Q: The target is a putative Se/S carrier protein-like domain-containing protein from Clostridiaceae.

Target sequence: MEEKYLAVFASYTHTSMLNRKLRDMKVESEIISTPSKISVGCSRSVKFNASDYNTVIQIINQNNLSCRGIFGKVTYKGYITYVFV

Starting binder sequence: GPAKDALDNIIYIYERAAKNIFFSKKDKKKLRKIVKKLKKEPTAKEVKKVIKEAAKIELMNYQLPILYELLDFLESQ

The predicted pose of the binder on its target:
């Protein structure tokens, strides 16, 4: 199973724009409810494959999207948490 | 033990943030200072100060609960 990242934006508009651009490029993505443990932005976020990280960064930069962070879910010392990636 | 594990996890999280592209140069400097303090095995009093410092970094507010958990462990010793 491929590792997933979560892009969290300040607004739903930017969340929707990233998802649309990825799908137009036939890059797998999905809008999901932002995990309650991540309270940095919009309640909706874009889930995508970690291998597409650089593509996502390019879209964010090219379109000046207000990204609050990209997160990966990790288990460390018995803790499950979302870390900036 | 539980306090050590919580501390190690917090250090891991903050170290990742201190290197991350979504943080300003100013906030990365604050994050590195926090990591430095955490690596010196802080007392409960020192963790209270770290919590105040960390709270000023808006993007890290979602991680404040684990800092409070560390504080609880240290205060119960």
């Amino acid at each position: 199973m491929e590792e997933k990242y979560l892009a969290v934006f300040a607004s739903y508009t930017h969340t929707s724009m990233l998802n649309r651009k990825l799908r137009d490029m036939k890059v797998e993505s999905e809008i999901i409810s932002t995990p309650s443990k991540i309270s940095v932005g919009c309640s909706r976020s874009v889930k995508f494959n970690a291998s597409d990280y650089n593509t996502v960064i390019q879209i964010i930069n090219q379109n000046n999207l207000s990204c609050r962070g990209i997160f990966g879910k990790v288990t460390y010392k018995g803790y499950i948490t979302y870390v900036f990636v | 033990g539980p306090a050590k594990d919580a501390l190690d996890n917090i250090i891991y999280i903050y170290e990742r943030a201190a290197k991350n592209i979504f943080f300003s140069k100013k906030d990365k400097k604050k994050l590195r200072k926090i990591v430095k303090k955490l690596k010196k095995e802080p007392t409960a009093k020192e963790v209270k100060k770290v919590i105040k410092e960390a709270a000023k970094i808006e993007l890290m507010n979602y991680q404040l609960p684990i800092l409070y958990e560390l504080l609880d462990f240290l205060e119960s010793q």

A: All structures and binding changes here are computed predictions, not measurements.

Q: Assume Y12->F is introduced in the binder. Is binding predicted to drop?

A: No, it's predicted to stay about level. Binder Y12, in helix 1, rests against target Y76. Phenylalanine keeps that contact and also reaches target V74 and V83. The hydroxyl therefore seems dispensable, but the added nonpolar contact brings no clear benefit. The starting sequence remains the working design.

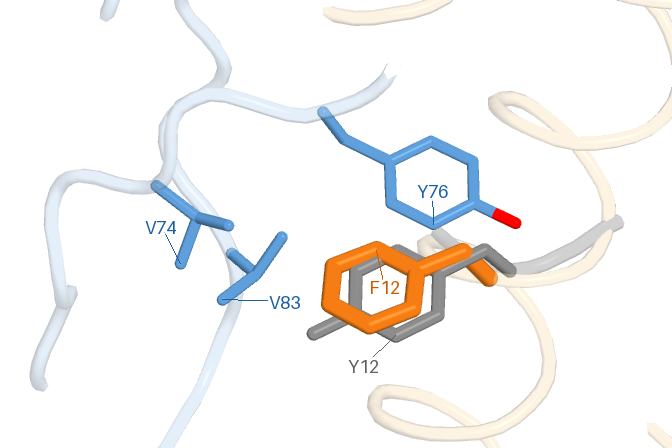
Y12->F beside target V74, Y76 and V83, with the old side chain gray, the new one orange and target residues blue. Each close-up shows one of several predicted models, with close polar atoms joined by dashes; only those that persist from model to model count as bonds in the text.

Q: Does Y62->Q reduce the binder's predicted hold on the target?

A: Yes, greatly. Binder Y62, in helix 4, lies against target V40, F71, Y82 and F84 and hydrogen-bonds to the backbone of Y82. Glutamine touches target I38, V40 and F71 but loses Y82 and F84, including the hydrogen bond. Binder I66 also loses contact with target Y79. A smaller, flexible amide probably cannot replace a ring among these aromatic side chains.

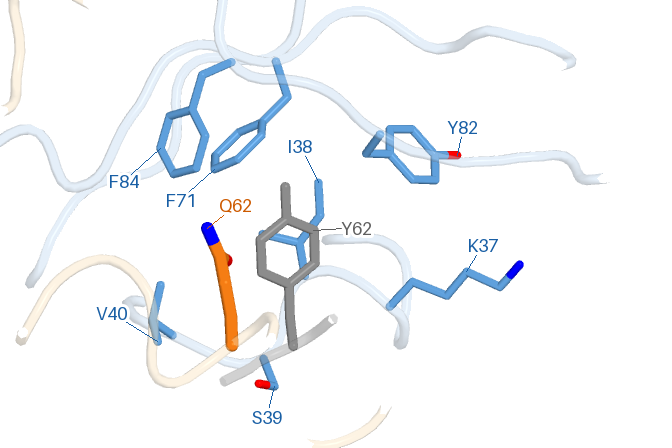
Y62->Q with target I38, V40, F71, Y82 and F84.

Q: L59->F: keep or toss, going by predicted binding?

A: Toss; predicted binding is far worse. Binder L59, also in helix 4, sits against target R68 and F84. With phenylalanine, the model cannot place the binder reliably, so there are no new contacts to interpret. A broad, rigid ring may be too bulky for this space.

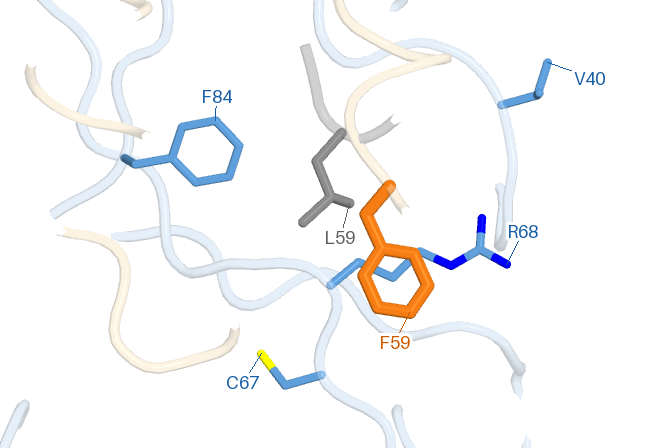
L59->F near target R68 and F84.

Q: Suppose the binder carries I21->P. Is binding predicted to drop?

A: Yes, it's predicted to drop sharply. Binder I21 is in the loop after helix 1 and only grazes target Y53 and I57. Proline keeps just the faint contact with Y53. So small a loss hardly explains the result. Proline restricts the backbone and removes its NH group, which might distort the loop.

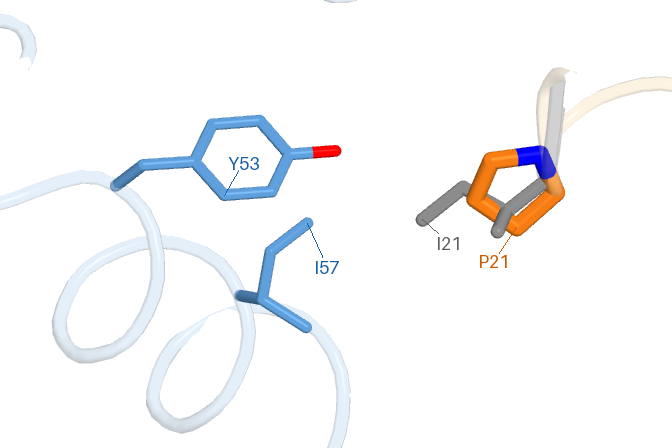
I21->P beside target Y53 and I57.

Q: Does N20->G loosen the modelled hold?

A: Yes, it becomes much weaker. Binder N20, in the same loop, leans on target F84 and hydrogen-bonds to the backbone of target V85. Glycine loses both interactions and merely brushes V85. Removing the side chain probably takes away an anchor, and glycine's flexibility may also make the loop harder to hold in its bound shape.

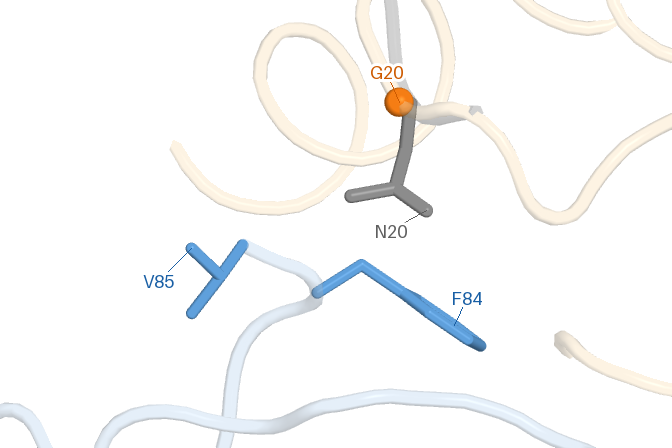
N20->G next to target F84 and V85.

Q: F23->Y: keep or toss?

A: Toss; computed binding worsens greatly. Binder F23 is another loop residue that meets target F84. Tyrosine adds only a hydroxyl, yet the model no longer finds a dependable arrangement of the complex. One possible reason is that the ring's tip has no room for the extra group, or no partner to compensate for burying it.

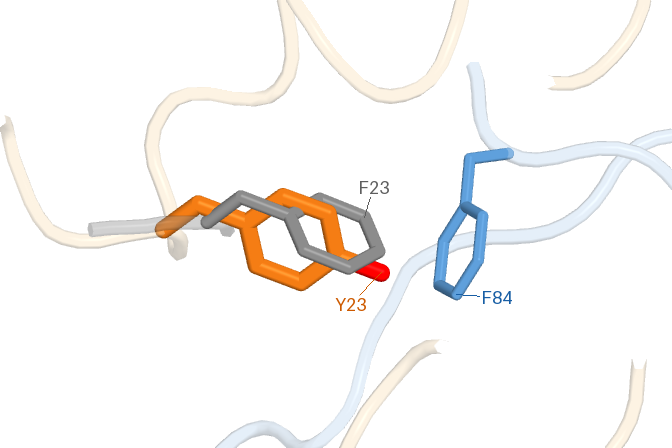
F23->Y alongside target F84.

Q: Assume I21->L is introduced. Does predicted binding fall?

A: Yes, it's predicted to fall a long way. Leucine makes fuller contact with target I57 than the binder's isoleucine does, while the light touch on target Y53 disappears. The contacts don't account for such a large drop. The two residues are alike in size and hydrophobicity, so the position of the branch may matter.

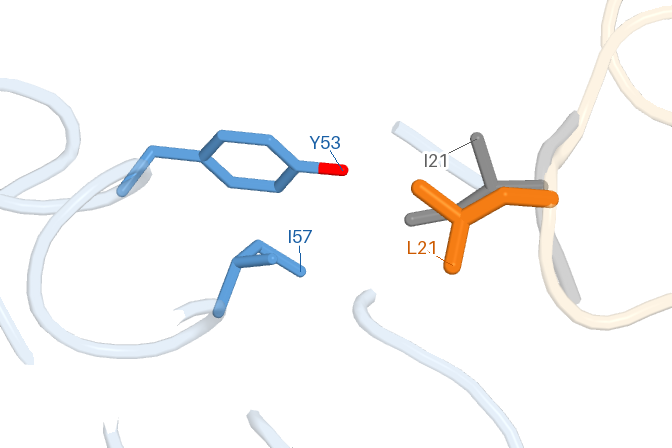
I21->L with target Y53 and I57.

Q: Does I21->F reduce the predicted hold?

A: Yes, severely. Like leucine, phenylalanine settles against target I57 in place of isoleucine's glancing contacts with target Y53 and I57. Proline, leucine and phenylalanine all fare badly despite their different shapes. This suggests that isoleucine, which branches close to the backbone, helps shape the binder's loop in a way its target contacts don't reveal.

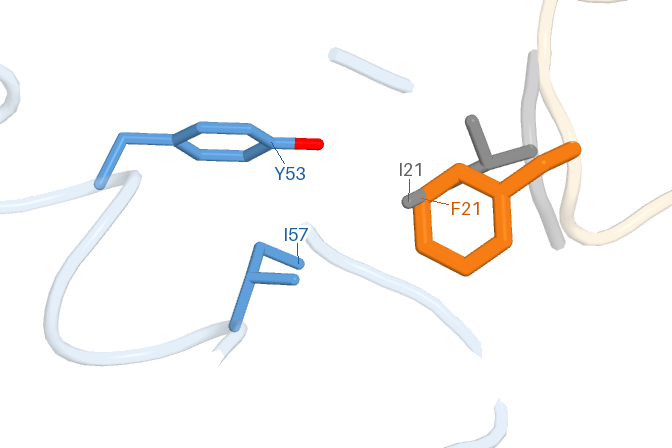
I21->F near target Y53 and I57.

Q: E58->D: keep or toss, on predicted binding?

A: Toss; it's predicted to be worse. Binder E58, in helix 4, forms a salt bridge with target R68. Aspartate has the same charge but makes no lasting contact with the target. It is one methylene shorter, so it probably cannot reach the arginine from this helix.

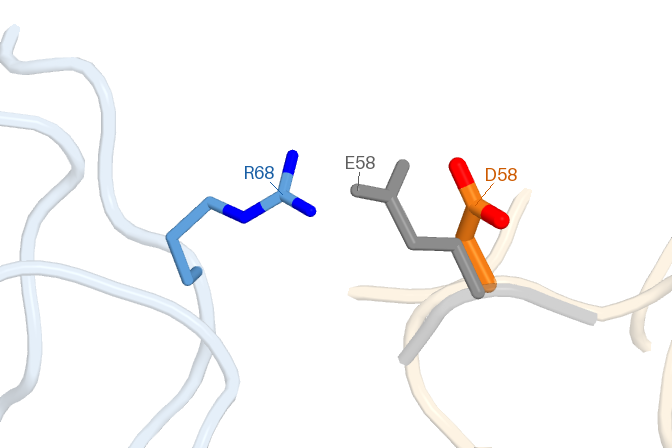
E58->D opposite target R68.

Q: Suppose L59->M is introduced. Is binding predicted to drop?

A: Yes, it's predicted to drop, though less than with phenylalanine. Methionine touches target R68 and F84 just as the binder's leucine does, so the contacts leave the decline unexplained. It may pay a price for ordering a more flexible chain without gaining any new interaction.

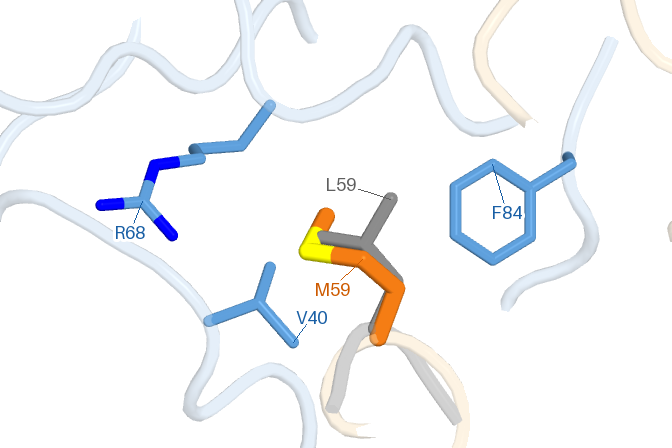
L59->M beside target V40, R68 and F84.

Q: Does A17->L weaken the modelled hold on the target?

A: Yes, by a wide margin. Binder A17, late in helix 1, makes only marginal contact with target F84. With leucine, the binder's position on the target becomes uncertain. A light contact need not mean spare room: the larger side chain may crowd target F84 or the surrounding binder residues.

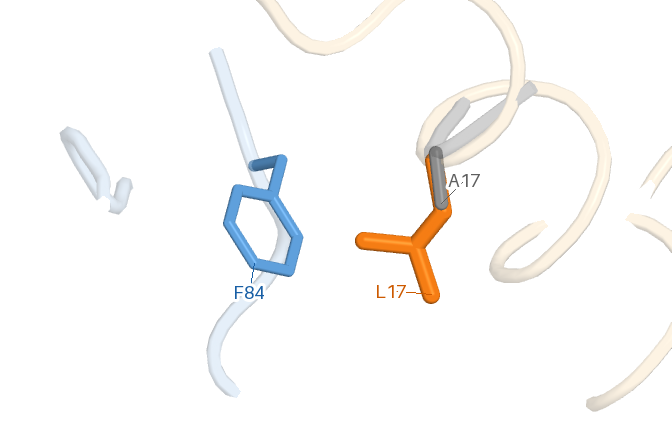
A17->L near target F84, with the variant laid onto the earlier design's pose.

Q: F22->I: keep or toss?

A: Toss; expected binding is much worse. Binder F22 extends from the loop to target I57, C67, G69 and I70. The isoleucine design yields no trustworthy model of the complex. Glycine leaves a strand's backbone exposed, so a flat ring probably suits the surface around target G69 better than a shorter, branched side chain does.

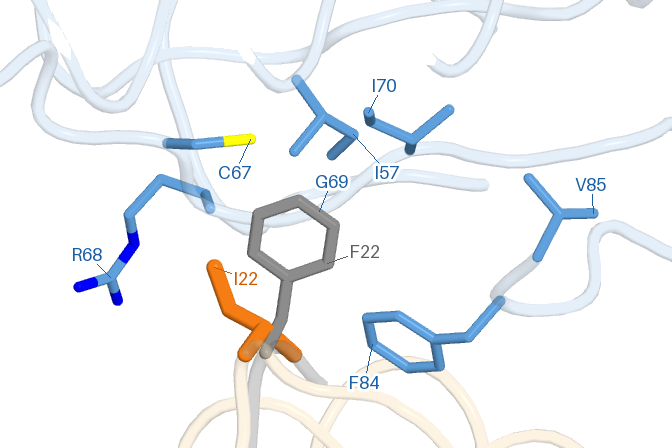
F22->I with target I57, C67, G69 and I70.

Q: Assume L59->K is introduced. Is binding predicted to drop?

A: No, it's predicted to rise. The binder's leucine offers only nonpolar contact with target R68 and F84. Lysine gives up the F84 contact in this model, but still lies along R68 and hydrogen-bonds to its backbone. Binder A6 also gains contact with target Y79.

Lysine's positive charge sits close to that of the arginine, which is normally unfavorable. The new hydrogen bond may outweigh the repulsion, and neither methionine nor phenylalanine has a side chain that could donate it. The L59->K binder becomes the working design.

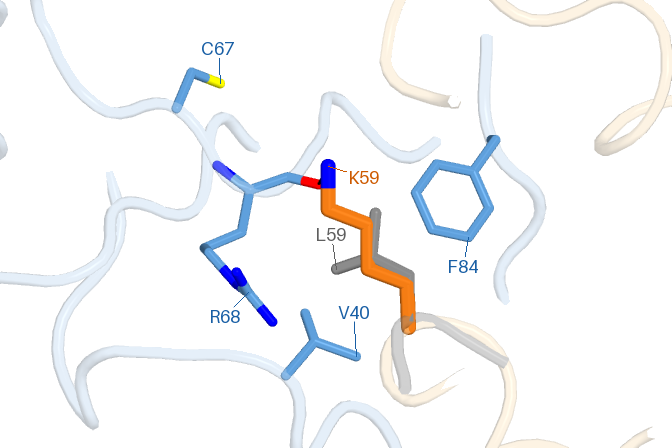
L59->K next to target C67, R68 and F84.

Q: Does adding Y12->Q reduce the working design's predicted hold?

A: No, the predicted hold becomes firmer. Glutamine rests on target Y76, as the binder's tyrosine does. Elsewhere, binder K59 stops lying along target R68 but keeps its hydrogen bond. These contacts don't explain the gain. Since phenylalanine changes little here, the position seems not to need a ring, and a flexible polar side chain may simply fit more comfortably. The working design now carries Y12->Q/L59->K.

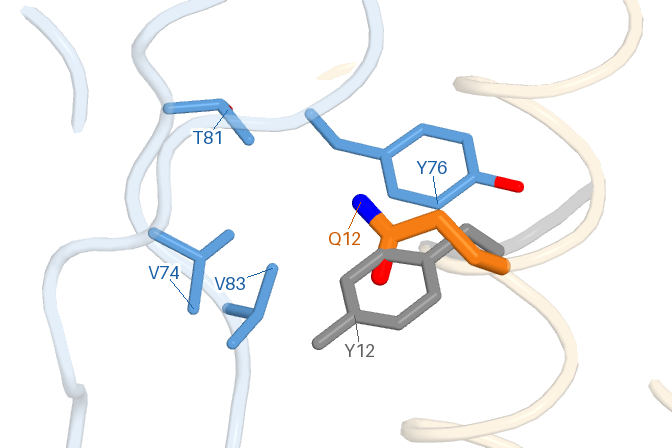
Y12->Q beside target V74, Y76, T81 and V83.

Q: M60->I: keep or toss, going by the prediction?

A: Toss; predicted binding worsens greatly. At this helix 4 position, both methionine and isoleucine touch target F84, and the differences appear elsewhere. Binder Y62 picks up target V40, but binder K59 loses its hydrogen bond to the target R68 backbone. In helix 1, binder D8 and Q12 no longer nestle against target K77 and Y76, respectively. Isoleucine's bulk near the backbone may shift helix 4 and alter how the whole binder sits.

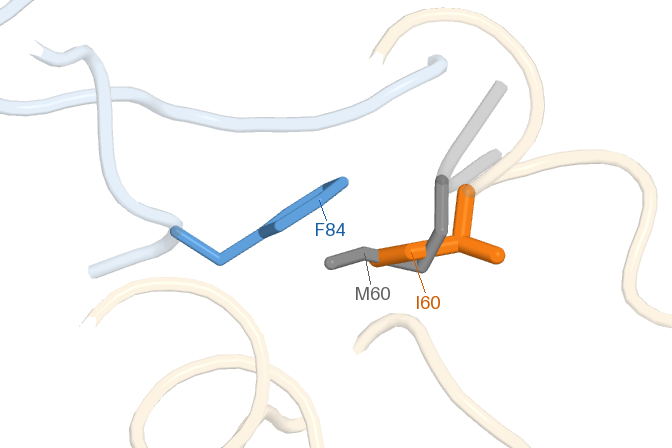
M60->I against target F84.

Q: Assume Y62->Q is introduced again, now in the working design with Y12->Q/L59->K. Is binding predicted to drop?

A: Yes, it's predicted to drop steeply. Here binder Y62 contacts target I38, F71, Y82 and F84 and still hydrogen-bonds to the Y82 backbone. With glutamine, the model gives no reliable placement for the binder. A large loss in both backgrounds suggests that this tyrosine is a central anchor.

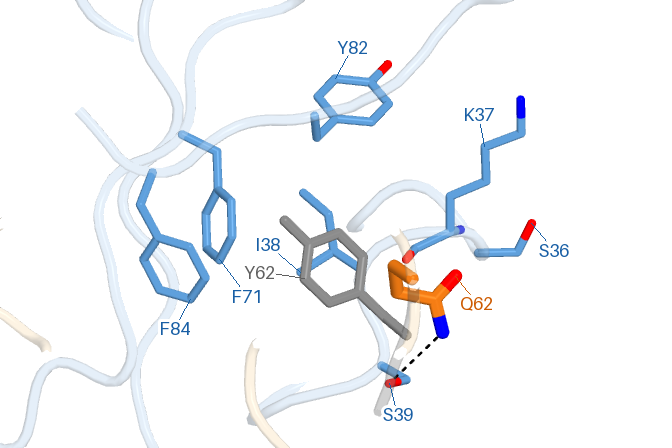
Y62->Q with target I38, F71, Y82 and F84.

Q: Does N9->A reduce the predicted hold?

A: No, it's essentially unaffected. Binder N9, in helix 1, touches target Y76 and Y79, and alanine keeps both contacts. Binder I13 gains contact with target Y76, and binder K59 again lies along target R68, with no clear net benefit. The asparagine's amide appears to contribute little. The working design keeps N9.

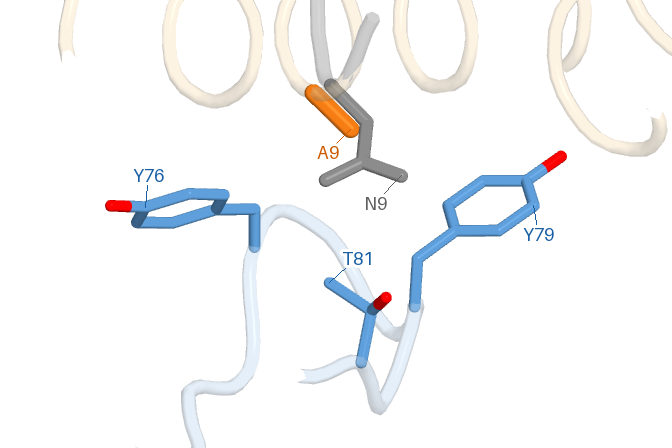
N9->A near target Y76, Y79 and T81.

Q: Which design comes out best overall?

A: The one with Y12->Q/L59->K. It is predicted to bind far better than the starting design, and its modelled interface is well defined. In this final model, binder K59 hydrogen-bonds to the target R68 backbone and also touches target F84.

Final binder sequence: GPAKDALDNIIQIYERAAKNIFFSKKDKKKLRKIVKKLKKEPTAKEVKKVIKEAAKIEKMNYQLPILYELLDFLESQ

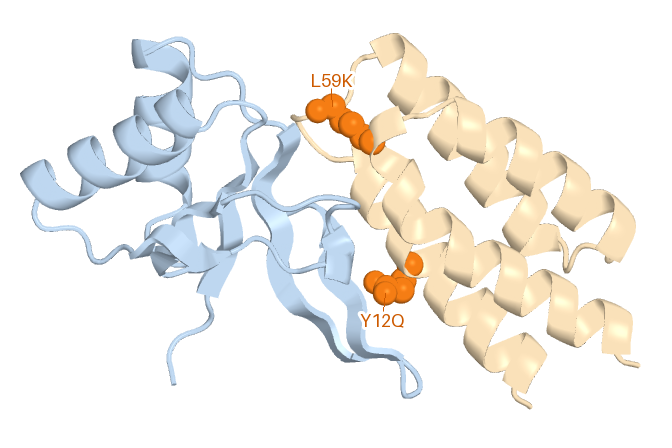
The whole final complex, with the target pale blue, the binder pale orange and the side chains changed by Y12->Q/L59->K as orange spheres.

Q: What does this target want from a binder?

A: The predictions favor a close fit around target F84 and the neighboring strands. In binder helix 4, that means tyrosine at 62, which combines aromatic contact with a hydrogen bond to the target Y82 backbone, and unbranched methionine at 60. At target R68, they favor glutamate at binder position 58 to reach the charge and lysine at 59 to reach the backbone.

In the binder's loop, they favor asparagine at 20 for the target V85 backbone, isoleucine at 21, and phenylalanine at 22 and 23, facing the target G69 region and F84 respectively. Just before the loop, a small alanine suits position 17.

The part of binder helix 1 near target Y76 looks more tolerant: glutamine is preferred at 12, and asparagine or alanine serves at 9. The salt bridge from binder D8 to target K77 and the hydrogen bonds from binder Q63 to target T81 and Y82 persist in the final model, though no mutation tests them directly.

The predictions argue against extra bulk at binder positions 17, 23 and 59, losing the rings at 22 and 62, shortening 20 or 58, and branching at 60. They also discourage treating a lightly contacting residue such as binder I21 as free to change, since even a similar side chain there carries a large predicted cost.